Biochemist: The target is a DUF1579 domain-containing protein from Erythrobacteraceae, possibly just one domain of it: MTCEPLDLTGQWHGTYTYPRNYGPATPFLATIEDQAGSLFGSIIEPDAFHGSQETMEAAIAGHRAGRSVDFTKTYRGQQFGYENPVDYVGQLSSDGLSVSGVWSLIEHNGTFEMFREISLSAQVEDEASEEVHEALEL

The starting binder is an antibody Fv: VH: EVQLVESGGGLVQPGGSLRLSCAASGFTFYYQDMHWVRQAPGKGLEWVASIDPEGDDTYYADSVKGRFTISADTSKNTAYLQMNSLRAEDTAVYYCARGPAGPSGDYKGTFEYWGQGTLVTVSS VL: DIQMTQSPSSLSASVGDRVTITCRASQSVDDDLAWYQQKPGKAPKLLIYSADKLLSGVPSRFSGSRSGTDFTLTISSLQPEDFATYYCQQDKSRPYTFGQGTKVEIK

Predicted complex (target, then binder):
Amino acid sequence: MTCEPLDLTGQWHGTYTYPRNYGPATPFLATIEDQAGSLFGSIIEPDAFHGSQETMEAAIAGHRAGRSVDFTKTYRGQQFGYENPVDYVGQLSSDGLSVSGVWSLIEHNGTFEMFREISLSAQVEDEASEEVHEALEL
Amino acid sequence: EVQLVESGGGLVQPGGSLRLSCAASGFTFYYQDMHWVRQAPGKGLEWVASIDPEGDDTYYADSVKGRFTISADTSKNTAYLQMNSLRAEDTAVYYCARGPAGPSGDYKGTFEYWGQGTLVTVSS
Amino acid sequence: DIQMTQSPSSLSASVGDRVTITCRASQSVDDDLAWYQQKPGKAPKLLIYSADKLLSGVPSRFSGSRSGTDFTLTISSLQPEDFATYYCQQDKSRPYTFGQGTKVEIK
């Protein structure tokens, strides 16, 4: 196995979507700490539903078991329309660079995906320099 | 931004029919019931009807039950109120309304968004 | 049906006054109560949801409270733009019902 751990620690750029265009696709930034499968962190996303210039913040709490990912997003503050926690269930890719899956509420669900980039310095140390060099130059 | 625009109001004789429309923009109906609320001239607010667009469940005030039909066309982001057997006491401004614009809100009967209203006058 | 009894029907006040409007439910509605503001010729505007939660963008001079089945809207220091009619509304159960309104007028 290569030296990169299969954990979620890091910064993730994602989008959650609705079936049949029932709501806006919404980008988010997640900052996650993974301590032996215990997940904590935060999400920042735009207030796309109120059309304001504000951003919304949420907390992450959940678990990872191998590549299986299960966390709850809970919005901070008092904003009408953001009251209920949202469950996220997904799968970490084998390269550890993406998570994709479904989000759910009691009556609603949709999909999400999120991606991270690996450190270029760690990548160079662990791979053949010519192949990595060509990929990074793109 | 979310916007609601009613149309279809006008003058109609007792016993007549009228169809109101509520066009929504800003996002779809999926996670929020649509409602009609009316206000007779110089009077207070009265809830009339609700629809859950995903489940097609409908609910009516007793004063309109059997005469009014709420419906929705999610492909057009539009709700409708078909009003039959109209009576003088149905004269009012009719508002469409919806609950919170958010990813995880409670969609009971608290109305964050309202249209401008459309006037229905039932008179001989 | 749950009846909402609002008082007073109207009041006169000056800019800067503290204004209190009450709303009584005929049975328990928990915290499932909203307050709306309506100006002449305009649609209602939501101020407060869940009895005491202020909608984003609504000035902090507005507040709501509950004691049992009695609910109160308070405007701590009335401003010129606050002259309007105010409605309470329960959303505990259908039919969703409104108080009859309280008109706040310039003295």
């Amino acid at each position: 196995m290569t030296c990169e751990p299969l954990d979620l620690t890091g910064q993730w750029h994602g989008t959650y979507t609705y079936p049949r265009n029932y709501g806006p696709a919404t980008p988010f930034l997640a900052t996650i700490e993974d301590q032996a499968g215990s997940l904590f962190g935060s999400i920042i996303e735009p207030d796309a539903f109120h059309g304001s210039q504000e951003t919304m913040e949420a907390a992450i709490a959940g678990h990872r078991a191998g590549r299986s990912v299960d966390f709850t997003k809970t919005y901070r503050g008092q904003q009408f329309g953001y009251e209920n926690p949202v469950d996220y269930v997904g799968q970490l890719s084998s390269d550890g660079l993406s998570v994709s899956g479904v989000w759910s509420l009691i009556e609603h669900n949709g999909t999400f995906e999120m991606f991270r980039e690996i450190s270029l310095s760690a990548q160079v140390e662990d791979e053949a320099s010519e192949e990595v060099h060509e990929a990074l130059e793109l | 931004e979310v916007q609601l625009v009613e149309s279809g109001g006008g003058l109609v004789q007792p016993g007549g029919s009228l169809r109101l429309s509520c066009a929504a923009s800003g996002f779809t109906f999926y996670y929020q019931d649509m409602h009609w609320v009316r206000q007779a001239p110089g009077k207070g607010l009265e809830w009339v009807a609700s629809i859950d667009p995903e489940g097609d469940d409908t609910y009516y005030a007793d004063s309109v039950k059997g005469r009014f039909t709420i419906s929705a066309d999610t492909s057009k982001n539009t709700a409708y109120l078909q009003m039959n057997s109209l009576r003088a006491e149905d004269t009012a401004v009719y508002y469409c309304a919806r609950g919170p614009a958010g990813p995880s809100g409670d969609y009971k009967g608290t109305f964050e968004y309202w249209g401008q209203g459309t006037l229905v006058t039932v008179s001989s | 049906d749950i009846q909402m009894t609002q008082s007073p029907s109207s009041l006169s006040a000056s800019v800067g006054d503290r204004v209190t409007i009450t709303c009584r439910a005929s049975q328990s509605v928990d915290d499932d109560l909203a307050w709306y503001q309506q100006k002449p010729g305009k649609a209602p505007k939501l101020l407060i949801y869940s009895a005491d939660k202020l909608l984003s963008g609504v000035p902090s001079r507005f507040s709501g409270s509950r004691s049992g089945t009695d609910f109160t809207l308070t405007i701590s220091s009335l401003q010129p733009e606050d002259f309007a009619t105010y409605y309470c509304q329960q959303d505990k159960s259908r039919p969703y019902t409104f108080g009859q309104g309280t008109k706040v007028e310039i003295k």

Where does it sit?

Structural biologist: Mostly on loops. CDR-H3 reaches F49, H50 and the stretch from F80 to N84, the light chain helps surround F80, and CDR-H1 lies near Y22. H: and L: mark the binder's heavy and light chains, each numbered sequentially; unprefixed residues are the target's. Every structure and change in binding here is computed, not measured.

Biochemist: Do H:G105A and H:D106K in CDR-H3 improve or worsen binding?

Structural biologist: They are predicted to improve it. H:A105 keeps glycine's backbone hydrogen bond with G81, rests against that residue and adds a backbone bond to N84. H:D106 only grazed E83, whereas H:K106 lies against it and bonds to it through the backbone. Removing a negative charge beside a glutamate may help, though neither mutation is tested alone. Both carry forward.

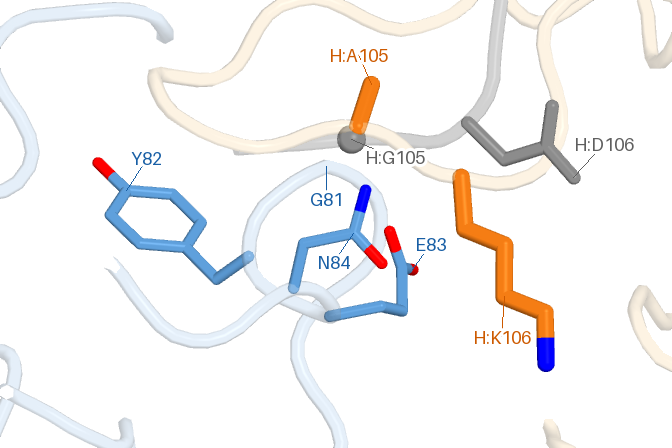
H:G105A and H:D106K beside G81, E83 and N84, with old side chains gray, new ones orange and target residues blue. The close-ups each come from a single predicted structure, whose polar contacts are dashed; some don't hold up in repeat predictions, and the text doesn't count them.

Biochemist: Would adding H:Y30R and H:T110D make a stronger or weaker candidate?

Structural biologist: Far weaker, by prediction, with no reliable placement on the target. H:Y30 in CDR-H1 brushed Y22, and H:T110 in CDR-H3 leaned on F80. Charges may suit these aromatic neighbours poorly, but that is inference. We drop the pair.

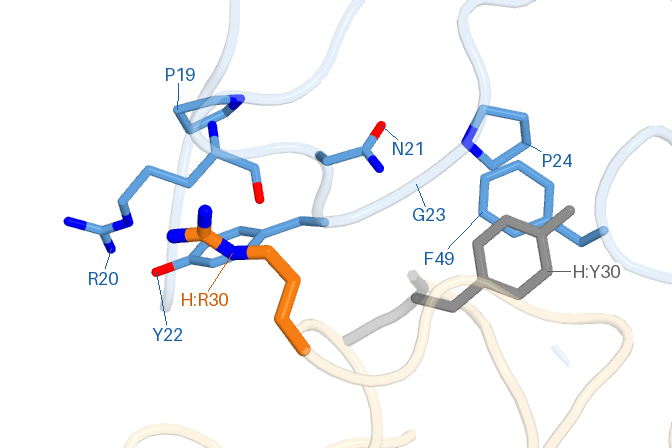
H:Y30R near N21 and Y22, with the variant laid onto the earlier design's pose.

Biochemist: How would H:Y107M and H:Y113G in CDR-H3 change engagement?

Structural biologist: The model has it weakening sharply, so neither stays. H:Y107 lay against F80 and E83, and H:Y113 skimmed H50; neither replacement holds a contact. The H:K108 salt bridge to E107 and the L:L55 contact with F80 also go. The rings may have been supporting the loop.

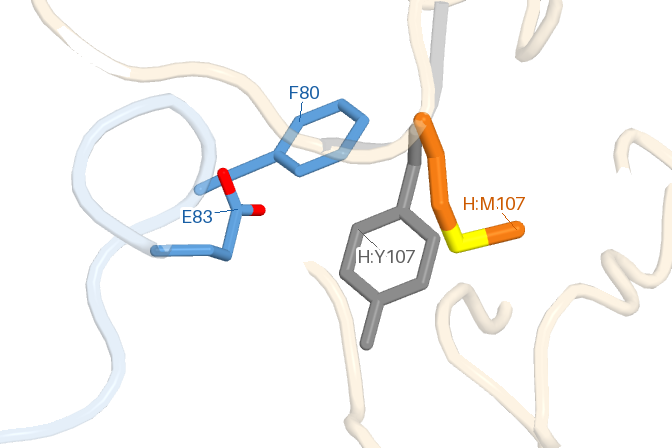
H:Y107M beside F80 and E83.

Biochemist: Before I order H:S104T, does it hurt binding?

Structural biologist: Yes, predicted binding suffers. This CDR-H3 serine hydrogen-bonds with the backbone of G81, E83 and N84. Threonine adds packing against Y75, Y82 and V86, but H:A105 and H:K106 lose their backbone bonds to N84 and E83. The extra methyl probably disturbs a close fit, so serine stays.

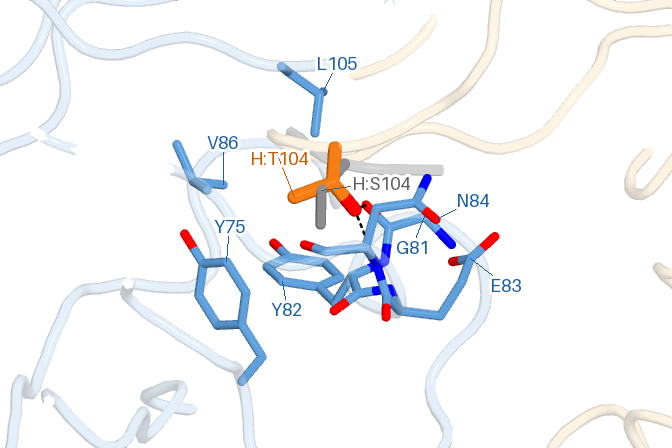
H:S104T among Y75, G81, Y82, E83, N84, V86 and L105.

Biochemist: Does L:S56G improve or worsen binding?

Structural biologist: Neither; it looks neutral in the model. This CDR-L2 serine only grazes Q79, so glycine gives up little by losing touch. The best design so far stands.

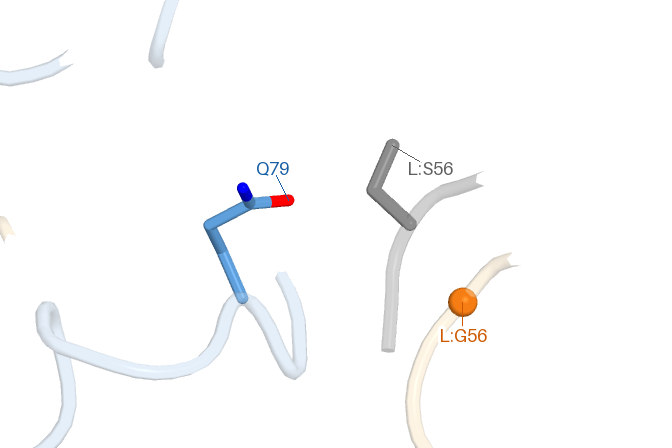
L:S56G near Q79.

Biochemist: Is H:Y113G with L:Y49R a stronger or weaker candidate?

Structural biologist: Weaker, the prediction says. Framework residue L:Y49 sits against F80 and hydrogen-bonds to its backbone. Arginine still touches F80, bonds to the Q78 backbone instead and forms a salt bridge with E83, while H:G113 again loses H50. The new charge pairing isn't enough, and either mutation could be responsible. We keep neither.

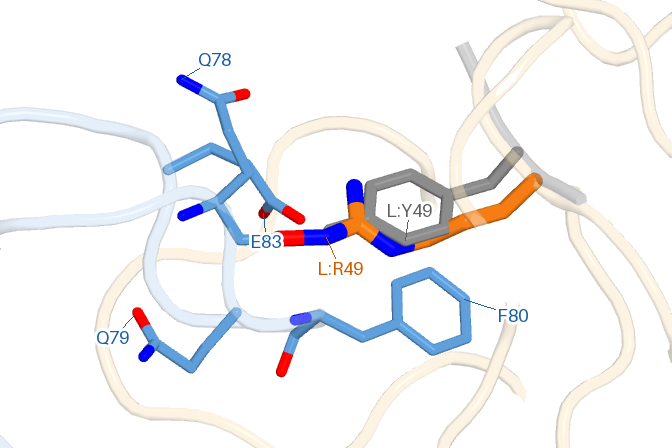
L:Y49R among Q78, Q79, F80 and E83.

Biochemist: What would H:Y30H and H:P100T do to engagement?

Structural biologist: They are expected to weaken it. H:H30 brushes N21 in place of Y22, and H:T100 in CDR-H3 still meets F80, but the pose shifts. H:S104 trades its backbone pairing with E83 and N84 for contacts with Y75 and Y82, and H:A101 leaves H50. Proline's rigidity may have held the loop in register. We set both aside.

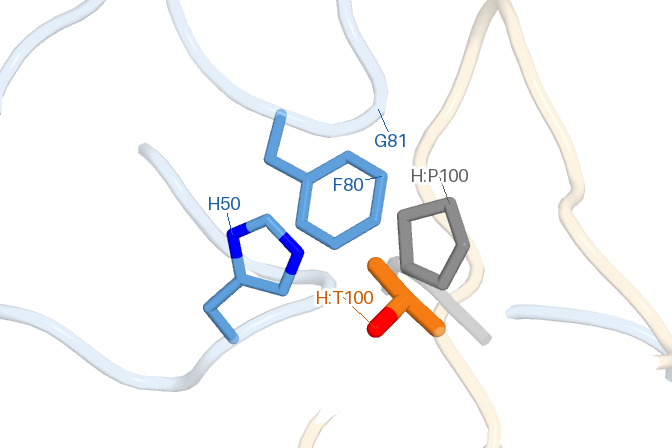
H:P100T near H50, F80 and G81.

Biochemist: Would ordering H:P103L with H:S104I cost me binding?

Structural biologist: Yes, heavily, according to the model, which finds no dependable pose. H:P103 nestled among F49, Y75 and Y82, next to the hydrogen bonds of H:S104. Larger side chains plausibly crowd that spot, and isoleucine has no hydroxyl to offer. Neither is kept.

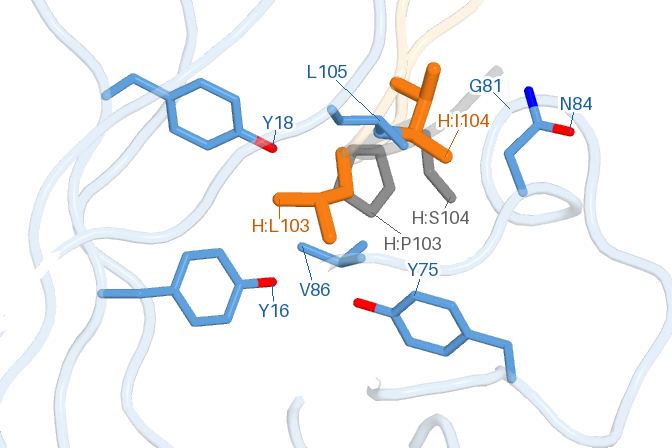
H:P103L and H:S104I among Y16, Y18, Y75, G81, N84, V86 and L105.

Biochemist: Do H:S104T and H:A105N together improve or worsen binding?

Structural biologist: They greatly worsen predicted binding, leaving no trustworthy pose. Both original residues lay close along G81 and N84. Threonine alone was less damaging, so asparagine may compound the crowding. The pair is discarded.

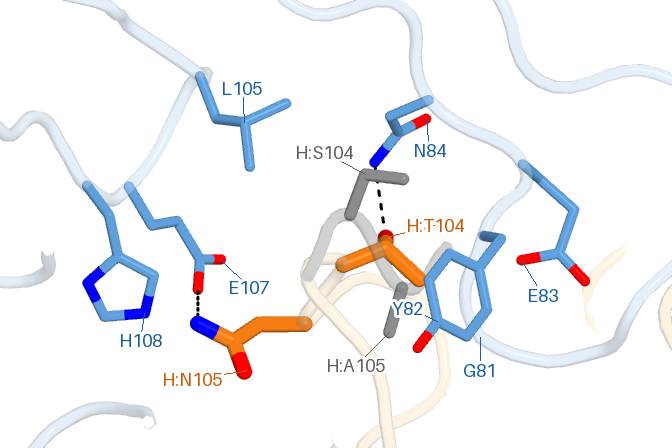
H:S104T and H:A105N near G81, E83, N84 and L105.

Biochemist: Would H:Y31I with L:Y49L be stronger or weaker?

Structural biologist: Weaker, as modelled, and we drop them. In CDR-H1, H:I31 meets G23 and F49, where tyrosine met Y22 and H108. L:L49 still touches F80 but cannot hydrogen-bond to its backbone, and H:Y107 loses F80 too. Both replacements of L:Y49 forfeit that bond, which hints that it matters, though each comes with another mutation.

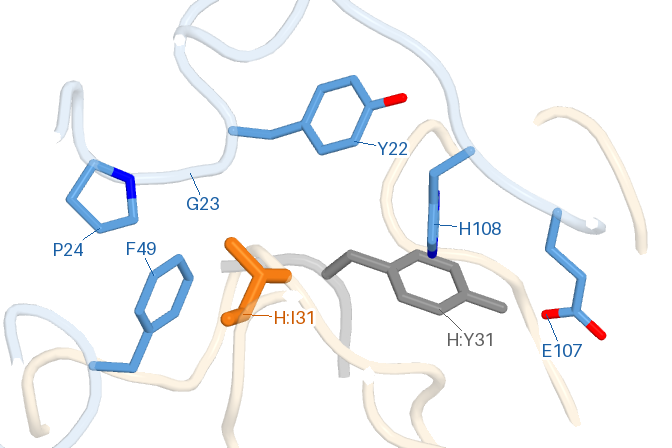
H:Y31I near Y22, G23, F49 and H108.

Biochemist: How do H:F27L and H:F29Y in CDR-H1 affect engagement?

Structural biologist: They strengthen it in the prediction. H:F29 only skimmed N21 and Y22; tyrosine lies along N21 through P24 and against F49, hydrogen-bonding to the F49 backbone. H:L27 grazes F49, where phenylalanine had no consistent contact. The added hydroxyl may anchor the ring, but the gain belongs to the pair, and both carry forward.

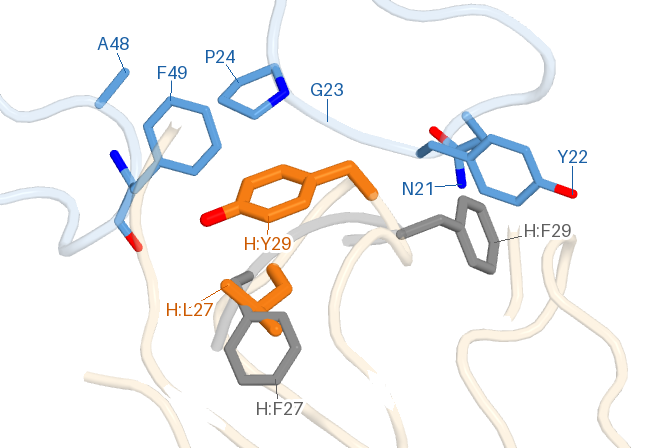
H:F29Y and H:F27L beside N21, Y22, G23, P24 and F49.

Biochemist: If I order H:P53L with H:E54W in CDR-H2, does binding suffer?

Structural biologist: No, they are predicted to help. H:E54 touched Y22 and H108, hydrogen-bonding to the latter. Tryptophan gives up that bond but spreads onto Y18, P19 and N109 as well, with hydrogen bonds to R20 and the E107 backbone. A broad ring seems suited to this ring-rich patch. H:L53, like proline, makes only glancing contact, though its share is unknown. Both join the best design so far.

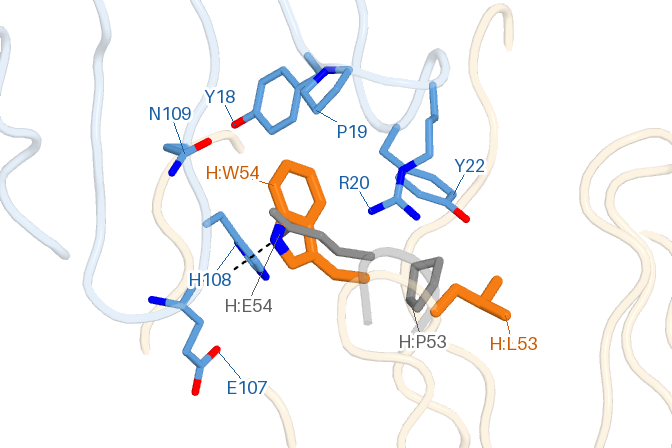
H:E54W and H:P53L near Y18, P19, R20, Y22, E107, H108 and N109.

Biochemist: Do H:Y31V and H:A101V improve or worsen binding?

Structural biologist: Neither; the computed result is about the same. H:Y31 by now only brushes Y22, as does valine, and H:V101 in CDR-H3 meets F49 and H50 just as alanine does. They aren't adopted.

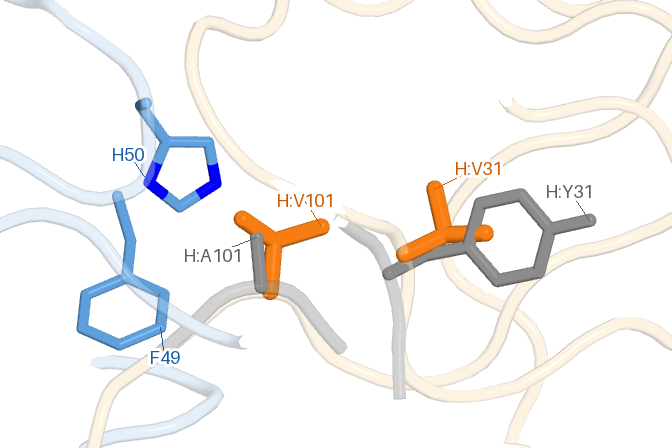
H:A101V and H:Y31V, with F49 and H50 drawn.

Biochemist: Is H:Y113F a stronger or weaker candidate?

Structural biologist: Stronger, the model suggests, so it is kept. Either ring just grazes H50, and the contacts don't explain why removing the hydroxyl helps.

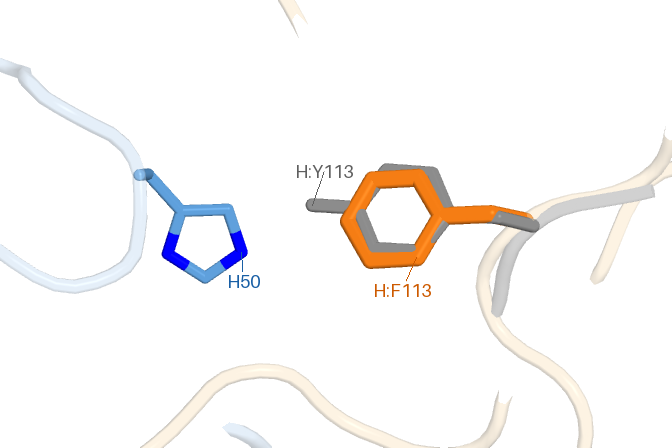
H:Y113F near H50.

Biochemist: How would H:P103W with H:S104T change engagement?

Structural biologist: Predicted engagement falls steeply. Tryptophan keeps proline's contacts with Y16, F49 and Y82 and reaches V86, W103 and L105, but loses Y75 and a backbone bond to Y18. H:T104 retains none of serine's hydrogen bonds, and H:Y29 loses its bond to F49. The added bulk probably pries the loop away. We keep neither.

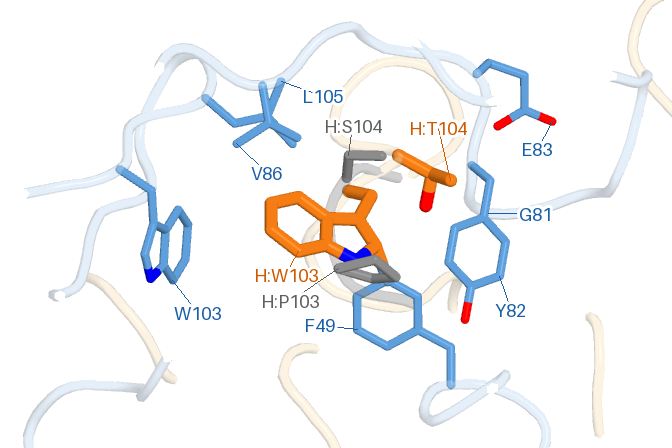
H:P103W and H:S104T among F49, G81, Y82, E83, V86, W103 and L105.

Biochemist: Which design is best overall?

Structural biologist: The one carrying H:F27L, H:F29Y, H:P53L, H:E54W, H:G105A, H:D106K and H:Y113F. It is predicted to bind far better than the start, with a confidently modelled interface: VH: EVQLVESGGGLVQPGGSLRLSCAASGLTYYYQDMHWVRQAPGKGLEWVASIDLWGDDTYYADSVKGRFTISADTSKNTAYLQMNSLRAEDTAVYYCARGPAGPSAKYKGTFEFWGQGTLVTVSS VL: DIQMTQSPSSLSASVGDRVTITCRASQSVDDDLAWYQQKPGKAPKLLIYSADKLLSGVPSRFSGSRSGTDFTLTISSLQPEDFATYYCQQDKSRPYTFGQGTKVEIK

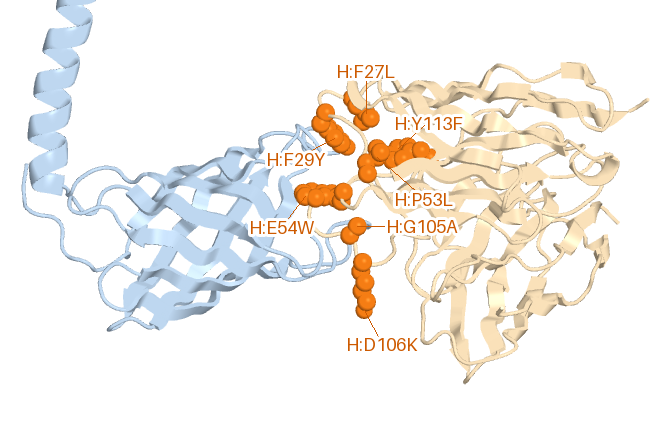
The whole final complex, with the target pale blue, the binder pale orange and side chains that differ from the start as orange spheres.

Biochemist: So what does this target want from a binder?

Structural biologist: The predictions favor a compact CDR-H3 tip: H:P103 among the target's aromatics, then H:S104 and H:A105 bonding along G81 to N84, with lysine at H:106 beside E83. They favor surrounding F80 with H:P100, H:T110, L:L46, L:Y49 and L:L55, and keeping H:Y107 against E83 and H:K108 paired with E107. Around Y22 they favor broad aromatics, H:Y29 and H:W54, while H:113 does best as phenylalanine. Several of these preferences rest on paired mutations. They argue against enlarging H:103 or H:104 and against any step that buys extra packing at the cost of that loop's backbone hydrogen bonds.